# Substitutions in a minibinder against a TetR/AcrR family regulator

The target is a TetR/AcrR family transcriptional regulator from Enterobacterales.

Target sequence: MARPKSEDKKQALLEAATIAIAHAGIGASTAMIARGARVAEGTLFRYFATKDELLRALYLHLKQLLCQRILGELDLQNSHPKVLLNNIWNSYIDWGMECPDGYRAVCQLEVSDKIDDAIRRQADEQFPELNDLCEQQVRPVFRSDTYRTFGDRMFMALAETTIAFASRDPERASEVKSIGFETMWRALAND

Starting binder sequence: MSEKEYERQAREVVKHIRRRRERKAEAARTGSEPLARIVSLYDDMIASQIDFLGGLSPEELAELLDRYDGREITLEELREILRAAA

In silico complex, binder last:
Amino acid sequence: MARPKSEDKKQALLEAATIAIAHAGIGASTAMIARGARVAEGTLFRYFATKDELLRALYLHLKQLLCQRILGELDLQNSHPKVLLNNIWNSYIDWGMECPDGYRAVCQLEVSDKIDDAIRRQADEQFPELNDLCEQQVRPVFRSDTYRTFGDRMFMALAETTIAFASRDPERASEVKSIGFETMWRALAND
Amino acid sequence: MSEKEYERQAREVVKHIRRRRERKAEAARTGSEPLARIVSLYDDMIASQIDFLGGLSPEELAELLDRYDGREITLEELREILRAAA
């Protein structure tokens, strides 16, 4: 079934916002985003009443795309926890290498004060099975309300380094991802 | 295992049983193979968590999941099932 015309413009705005946030950061203007989507800025505000609403919608959109990719690539025939986490890691790194604007935009949004706990919970609830699986494997300190975000940020930092080195040296990308995974596992995973 | 950690894990099991039921109903309605695979993921997580909490036989675990396939499980109900099996 063909997508409604209104959904095409909303999609174009989200794609343009991805690029703008990836390159200019959270400070990217709605005028810049509307221009990238080839719509008037007034049209942008018909879809997103404020910039903050656009940023929240963008976050949910990008997390949905990432999680759909991760679930689609997950090998559920092997239920060993470390193997499953390795699958998730590889999917995340591959996504960051293949879709660098999406990766960069998510990273900008994740560290921003524009994405509050309610939106983070909403994103998690889009794909609760990934959240549930990951929470089973992390050290207890990172499951606490106090340090959950710290653990998430540690994961992102290790992944960012891995993406950067793997992107720069494709011949060694598989080795870099493997070393990155073992480092992440030892730092964040329980026993 | 501390009583607080046991209670936390038991609450997680209740949550995962609820989510399994929801995904199973959706898979049945849509015929979605990816959703059926997600049900299997929850089966594995629940089995591992229950094993950590003291365990159930494979028959007891299958009966638990079948009993709560169509209704909500409460934390008290899960506690009773686990205590009775101990």

Every structure and every effect on binding described here comes from computation, not experiment.

Variant 1. E5W replaces Glu5, on the binder's first helix, which only grazes target Arg143. The variant is set against the parent, meaning the best design so far, and its predicted binding is inferior. It cannot be placed reliably on the target, and so faint an original contact does not explain the loss.

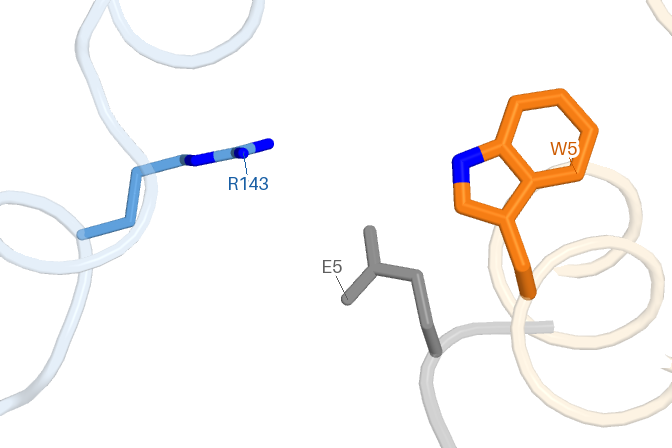
E5W near target Arg143, with the old side chain gray, the new one orange and target residues blue. These views use one predicted model apiece and draw its polar contacts as dashes; the text goes by what most predictions agree on, which may be fewer bonds.

Variant 2. I38N alters Ile38, on the binder's second helix, which rests against target Glu129. According to the prediction, the substitution makes the binder worse at holding the target. The new contacts are uncertain, but a polar amide probably makes a poor replacement for the branched hydrocarbon surface of isoleucine.

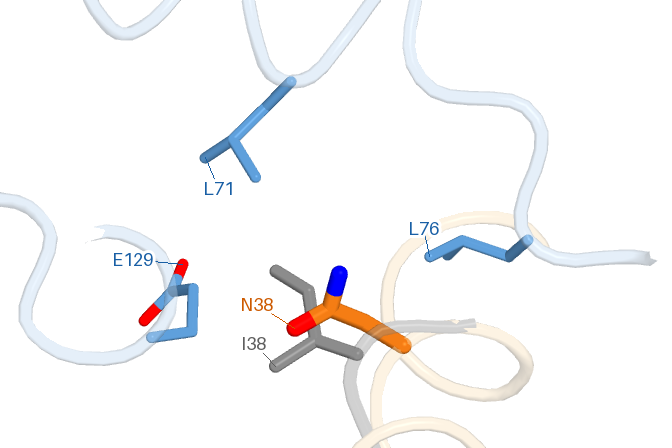
I38N laid onto the parent's pose, with target Leu71, Leu76 and Glu129.

Variant 3. P34L replaces Pro34, a second-helix residue with no consistent target contact. The substitution is predicted to favor complex formation, and this variant becomes the parent. Leu34 packs against target Gln68, Leu71 and Phe127, while binder Tyr42 loses its hydrogen bond to the backbone of target Glu129. Covering a largely nonpolar patch appears to outweigh the lost bond.

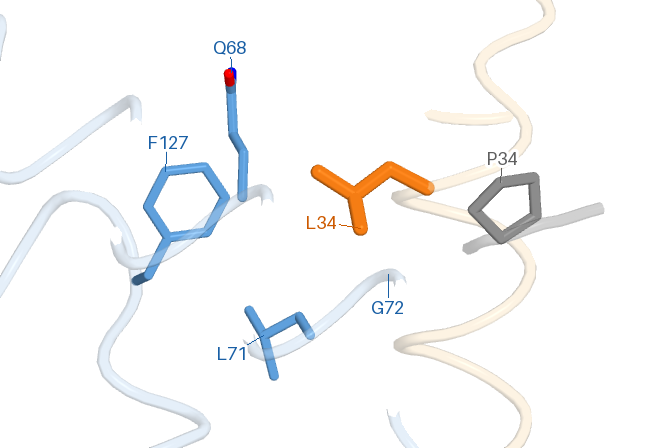
P34L with target Gln68, Leu71, Gly72 and Phe127.

Variant 4. L34E puts an acid in place of the leucine lying against target Gln68, Leu71 and Phe127. The model reports greatly impaired binding, so Leu34 stays. No dependable arrangement of the complex emerges. Burying a carboxylate on this patch would presumably strip away its water without supplying a countercharge.

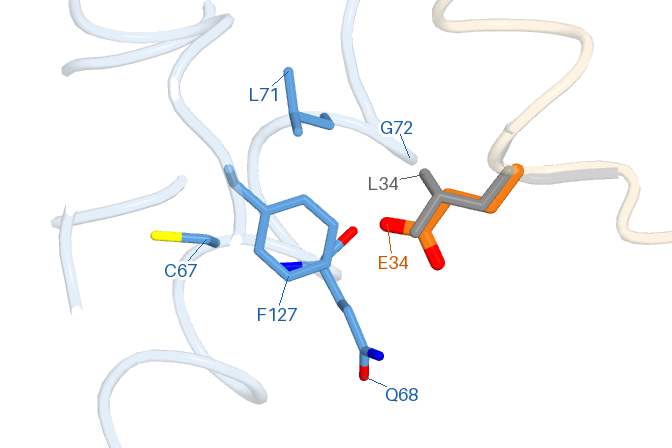
L34E laid onto the parent's pose, with target Cys67, Gln68, Leu71, Gly72 and Phe127.

Variant 5. L41K changes Leu41 of the second helix, which touches target Leu133 in the parent. Compared with that parent, the variant has far inferior predicted binding. Its contacts cannot be assigned, but the likely difficulty is again a charge introduced where two nonpolar side chains meet.

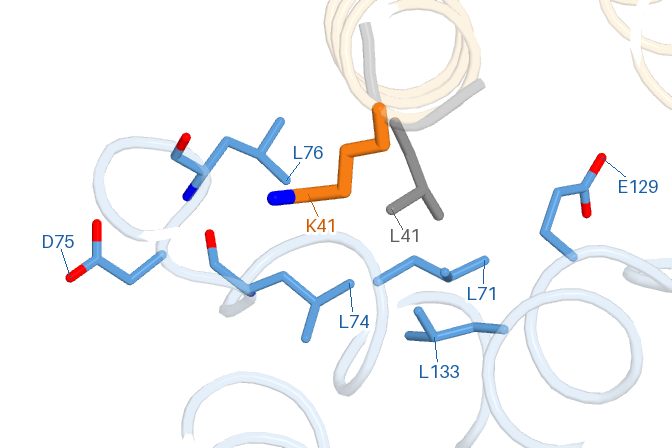
L41K laid onto the parent's pose, with target Leu71, Leu74, Asp75, Leu76, Glu129 and Leu133.

Variant 6. R23H replaces Arg23 of the first helix, which forms a salt bridge with target Glu129 and a hydrogen bond to the backbone of target Gln126. The prediction makes this binder much worse at holding the target and leaves its placement unresolved. Histidine, shorter and mostly uncharged, probably cannot maintain both interactions.

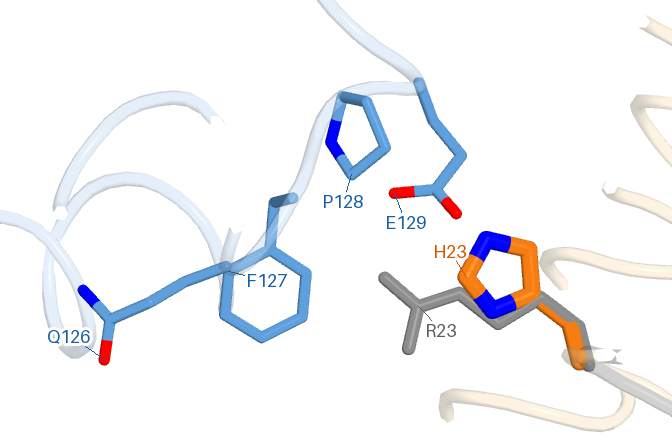
R23H laid onto the parent's pose, with target Gln126, Phe127, Pro128 and Glu129.

Variant 7. R19K exchanges Arg19, a first-helix residue that lies against target Pro128 and Asp132 and forms a salt bridge with the latter. The substitution is expected to strongly disfavor complex formation. No trustworthy geometry is available, but positive charge alone seems insufficient. The flat guanidinium group of arginine may pack and pair in ways that the amine of lysine cannot.

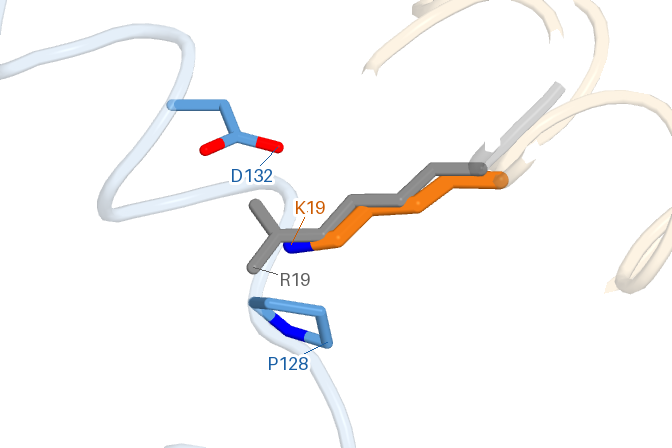
R19K laid onto the parent's pose, with target Pro128 and Asp132.

Variant 8. R23K puts lysine in place of the arginine that links target Glu129 and the backbone of target Gln126. Modelled binding is severely impaired, with no clear docking arrangement. Since neither histidine nor lysine serves, this position probably depends on arginine's combination of reach and multiple hydrogen-bond donors.

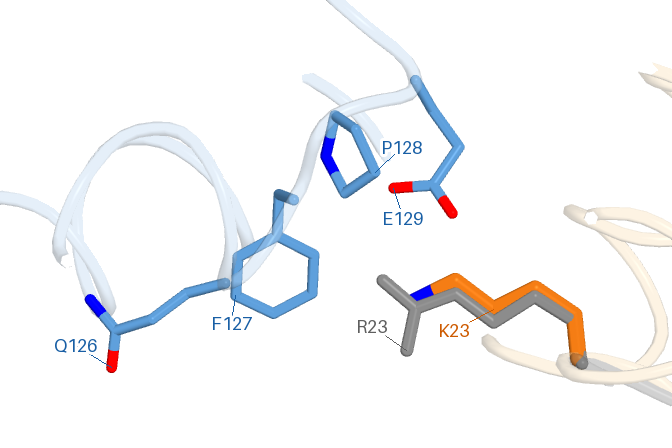
R23K laid onto the parent's pose, with target Gln126, Phe127, Pro128 and Glu129.

Variant 9. M45F replaces Met45 of the second helix, which nestles against target Asp132 and Leu133. Set beside the parent, the variant is far inferior in computed binding. Where the ring would sit is unknown, but a rigid aromatic group may not fit a space to which flexible methionine can adapt.

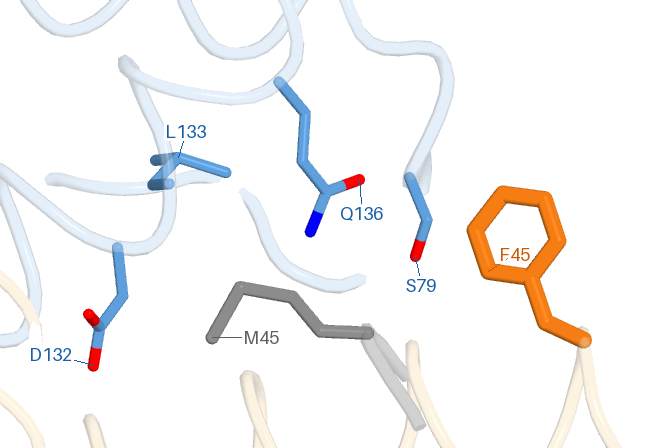
M45F laid onto the parent's pose, with target Ser79, Asp132, Leu133 and Gln136.

Variant 10. H16S changes His16, a first-helix residue that leans on target Asp132. According to the prediction, the binder becomes much worse at holding the target. The modelled complex is too uncertain to show new contacts, although serine is plausibly too small to replace the packing of the imidazole ring.

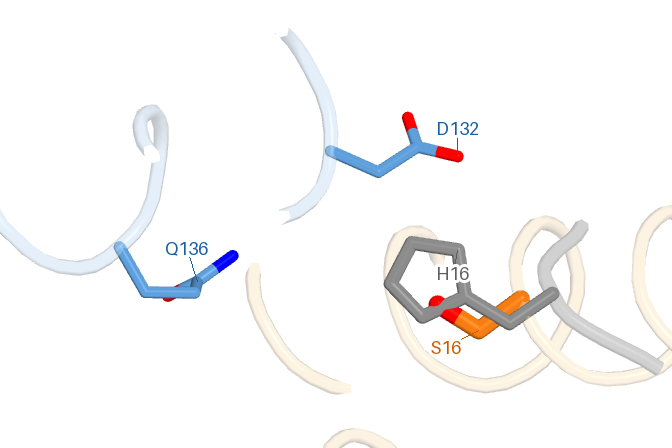
H16S with target Asp132 and Gln136.

Variant 11. Y42L replaces Tyr42 of the second helix, which lies against target Glu129 and Asp132 and forms a hydrogen bond with the latter. The substitution is predicted to weigh heavily against complex formation, and no settled pose results. Leucine has neither the broad ring nor the hydroxyl, which together probably suit this acidic surface.

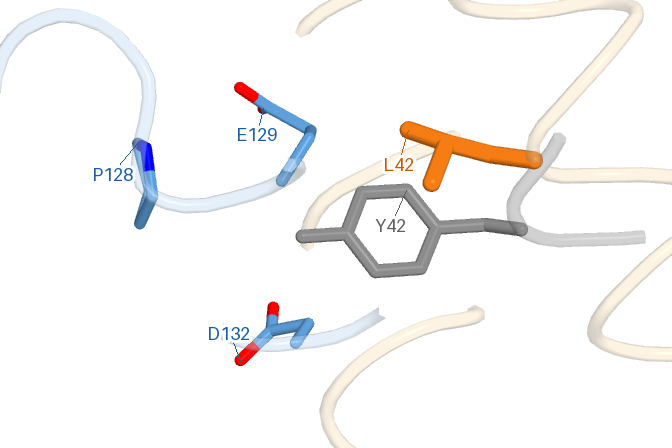
Y42L laid onto the parent's pose, with target Pro128, Glu129 and Asp132.

Variant 12. M45R introduces arginine where binder Met45 meets target Asp132 and Leu133. The model returns greatly impaired binding and no reliable contacts. The nearby acid apparently does not compensate for placing a bulky charged group beside leucine. Together with M45F, this suggests a site for a slender, nonpolar chain.

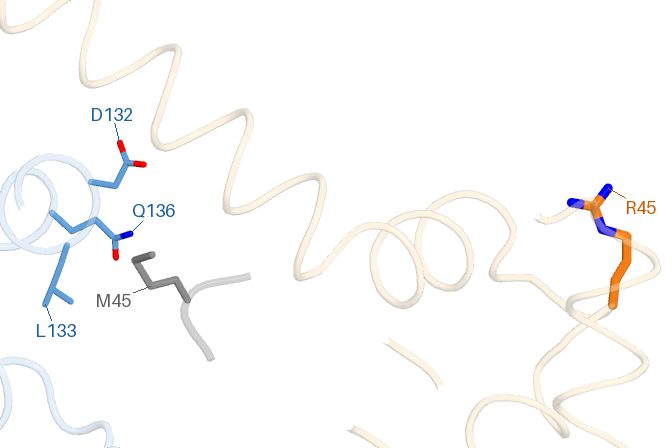
M45R laid onto the parent's pose, with target Asp132, Leu133 and Gln136.

Variant 13. R19N puts a neutral amide in place of the arginine that touches target Pro128 and pairs with target Asp132. Against the parent, predicted binding is inferior, and the pose is uncertain. Both substitutions at this position point to a need for the guanidinium group, but the contacts do not explain why asparagine costs less than lysine.

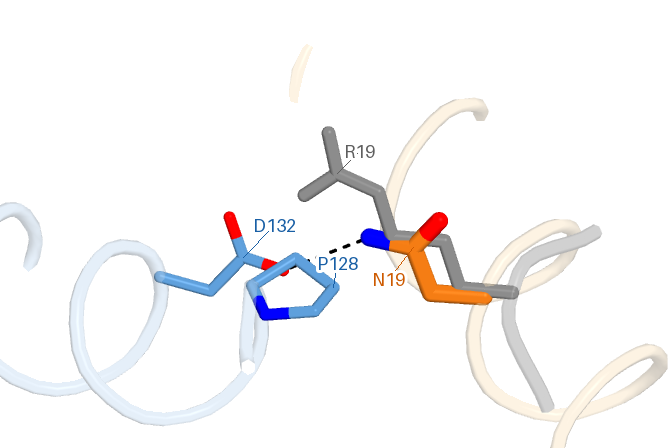
R19N with target Pro128 and Asp132.

Variant 14. Q49T alters Gln49 of the second helix, which rests on target Gln136. The resulting binder is predicted to be much worse at holding the target. Its contacts remain undetermined. Threonine may be too short to reach the target glutamine, and its branching near the backbone is also less suited to a helix.

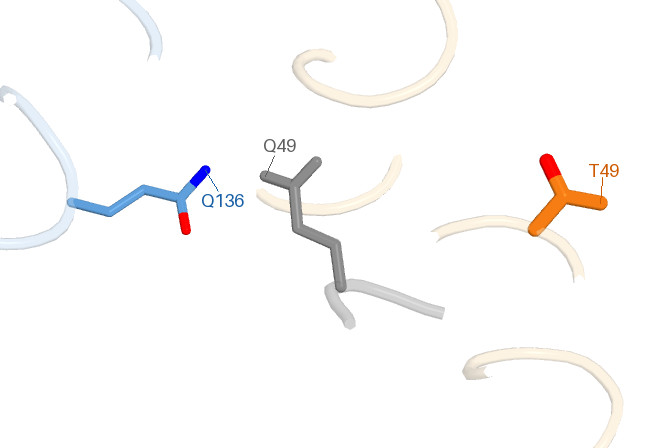
Q49T laid onto the parent's pose, with target Gln136.

Variant 15. Y42K places lysine where binder Tyr42 packs against target Glu129 and Asp132 and hydrogen-bonds to the aspartate. The substitution is computed to strongly disfavor complex formation, with no credible placement. As neither leucine nor a complementary charge replaces tyrosine, the site seems to need ring packing, the hydroxyl bond or both.

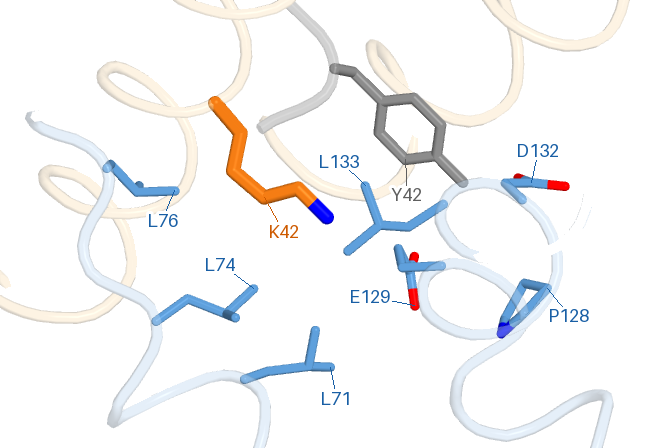
Y42K laid onto the parent's pose, with target Leu71, Leu74, Leu76, Pro128, Glu129, Asp132 and Leu133.

Variant 16. R37S replaces Arg37 of the second helix, which touches target Leu76 and forms hydrogen bonds to the backbone of target Gly72 and Leu74. Modelled binding is impaired, and the parent still carries P34L alone. Ser37 keeps the contact with target Leu76 but makes neither hydrogen bond, which probably accounts for the decline.

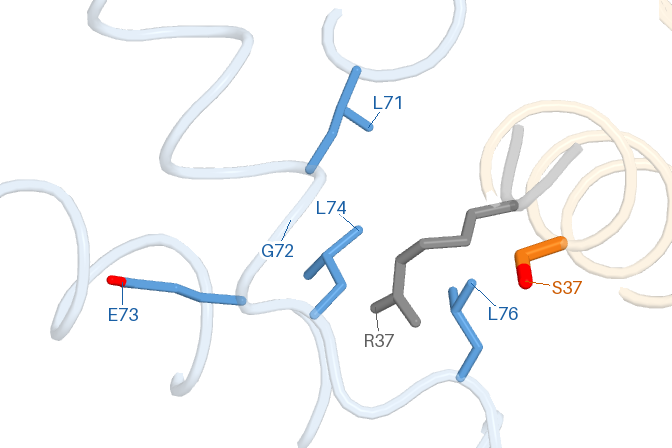
R37S with target Leu71, Gly72, Glu73, Leu74 and Leu76.

Variant 17. D44K reverses the charge of Asp44, a second-helix residue touching Ser79 in a target loop. Set against the parent, the variant has superior predicted binding and takes its place. Lys44 packs against target Leu76 and Ser79 and hydrogen-bonds to the backbone of that leucine. Binder Arg37 gains a hydrogen bond to the backbone of target Leu71, and binder Leu41 now touches target Leu74. Lysine's length and donor group appear to seat the helix more fully against the loop.

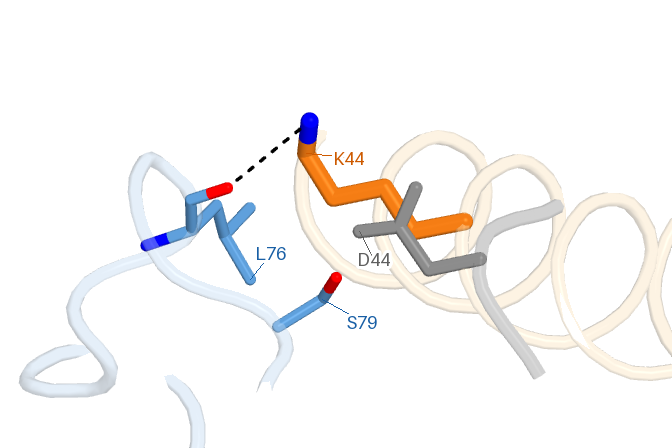
D44K with target Leu76 and Ser79.

Variant 18. E12A replaces Glu12 of the first helix, which only brushes target Gln136. According to the prediction, the binder becomes better at holding the target, and the substitution is kept. Ala12 makes similarly scant contact, but binder Lys15 gains a salt bridge with target Glu135, and binder Arg8 settles against target Arg143. Glu12 lies near target Asp132 and Glu135 in the starting complex, so relief of charge repulsion is a likely cause.

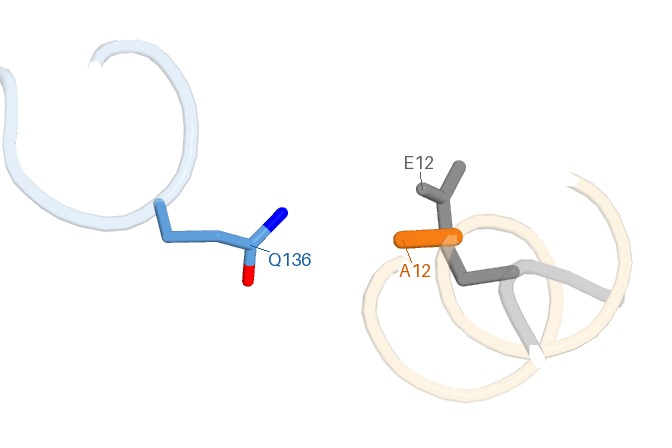
E12A with target Gln136.

The best design overall is E12A+P34L+D44K. Its predicted binding is far better than that of the starting binder, and its interface is modelled with confidence.

Final binder sequence: MSEKEYERQARAVVKHIRRRRERKAEAARTGSELLARIVSLYDKMIASQIDFLGGLSPEELAELLDRYDGREITLEELREILRAAA

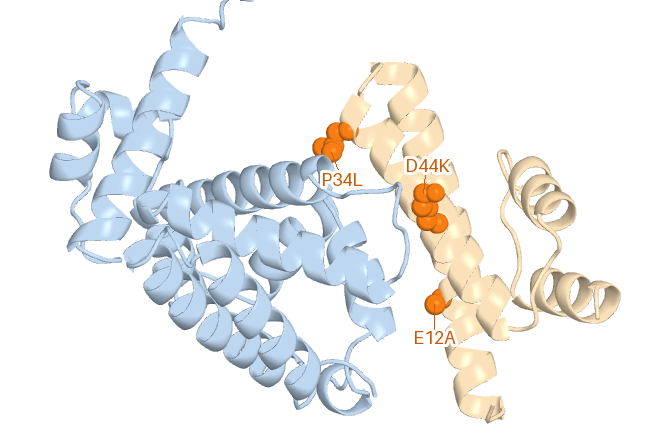
The final complex, with the target pale blue, the binder pale orange and the side chains of E12A+P34L+D44K as orange spheres.

The predictions favor a binder that matches two kinds of target surface. Along the acidic stretch of target Glu129, Asp132 and Glu135, they favor arginine specifically at binder positions 19 and 23, supported by Lys15 and the rings of His16 and Tyr42, with a small neutral residue at 12. Nearby, flexible binder Met45 suits target Leu133, and binder Gln49 reaches target Gln136.

On the nonpolar surface of target Leu71, Leu74, Leu76 and Phe127, they favor aliphatic side chains at binder positions 34, 38 and 41. Long hydrogen-bond donors, binder Arg37 and Lys44, engage the target backbone in and beside the loop.

The predictions disfavor polar or charged groups in that aliphatic cluster, acids at binder positions 12 and 44, tryptophan at 5, phenylalanine or arginine at 45, and shorter side chains at 16, 37 and 49. Even facing the target's acids, lysine is not expected to stand in for binder Arg19, Arg23 or Tyr42, where shape and hydrogen-bond geometry appear to matter beyond charge.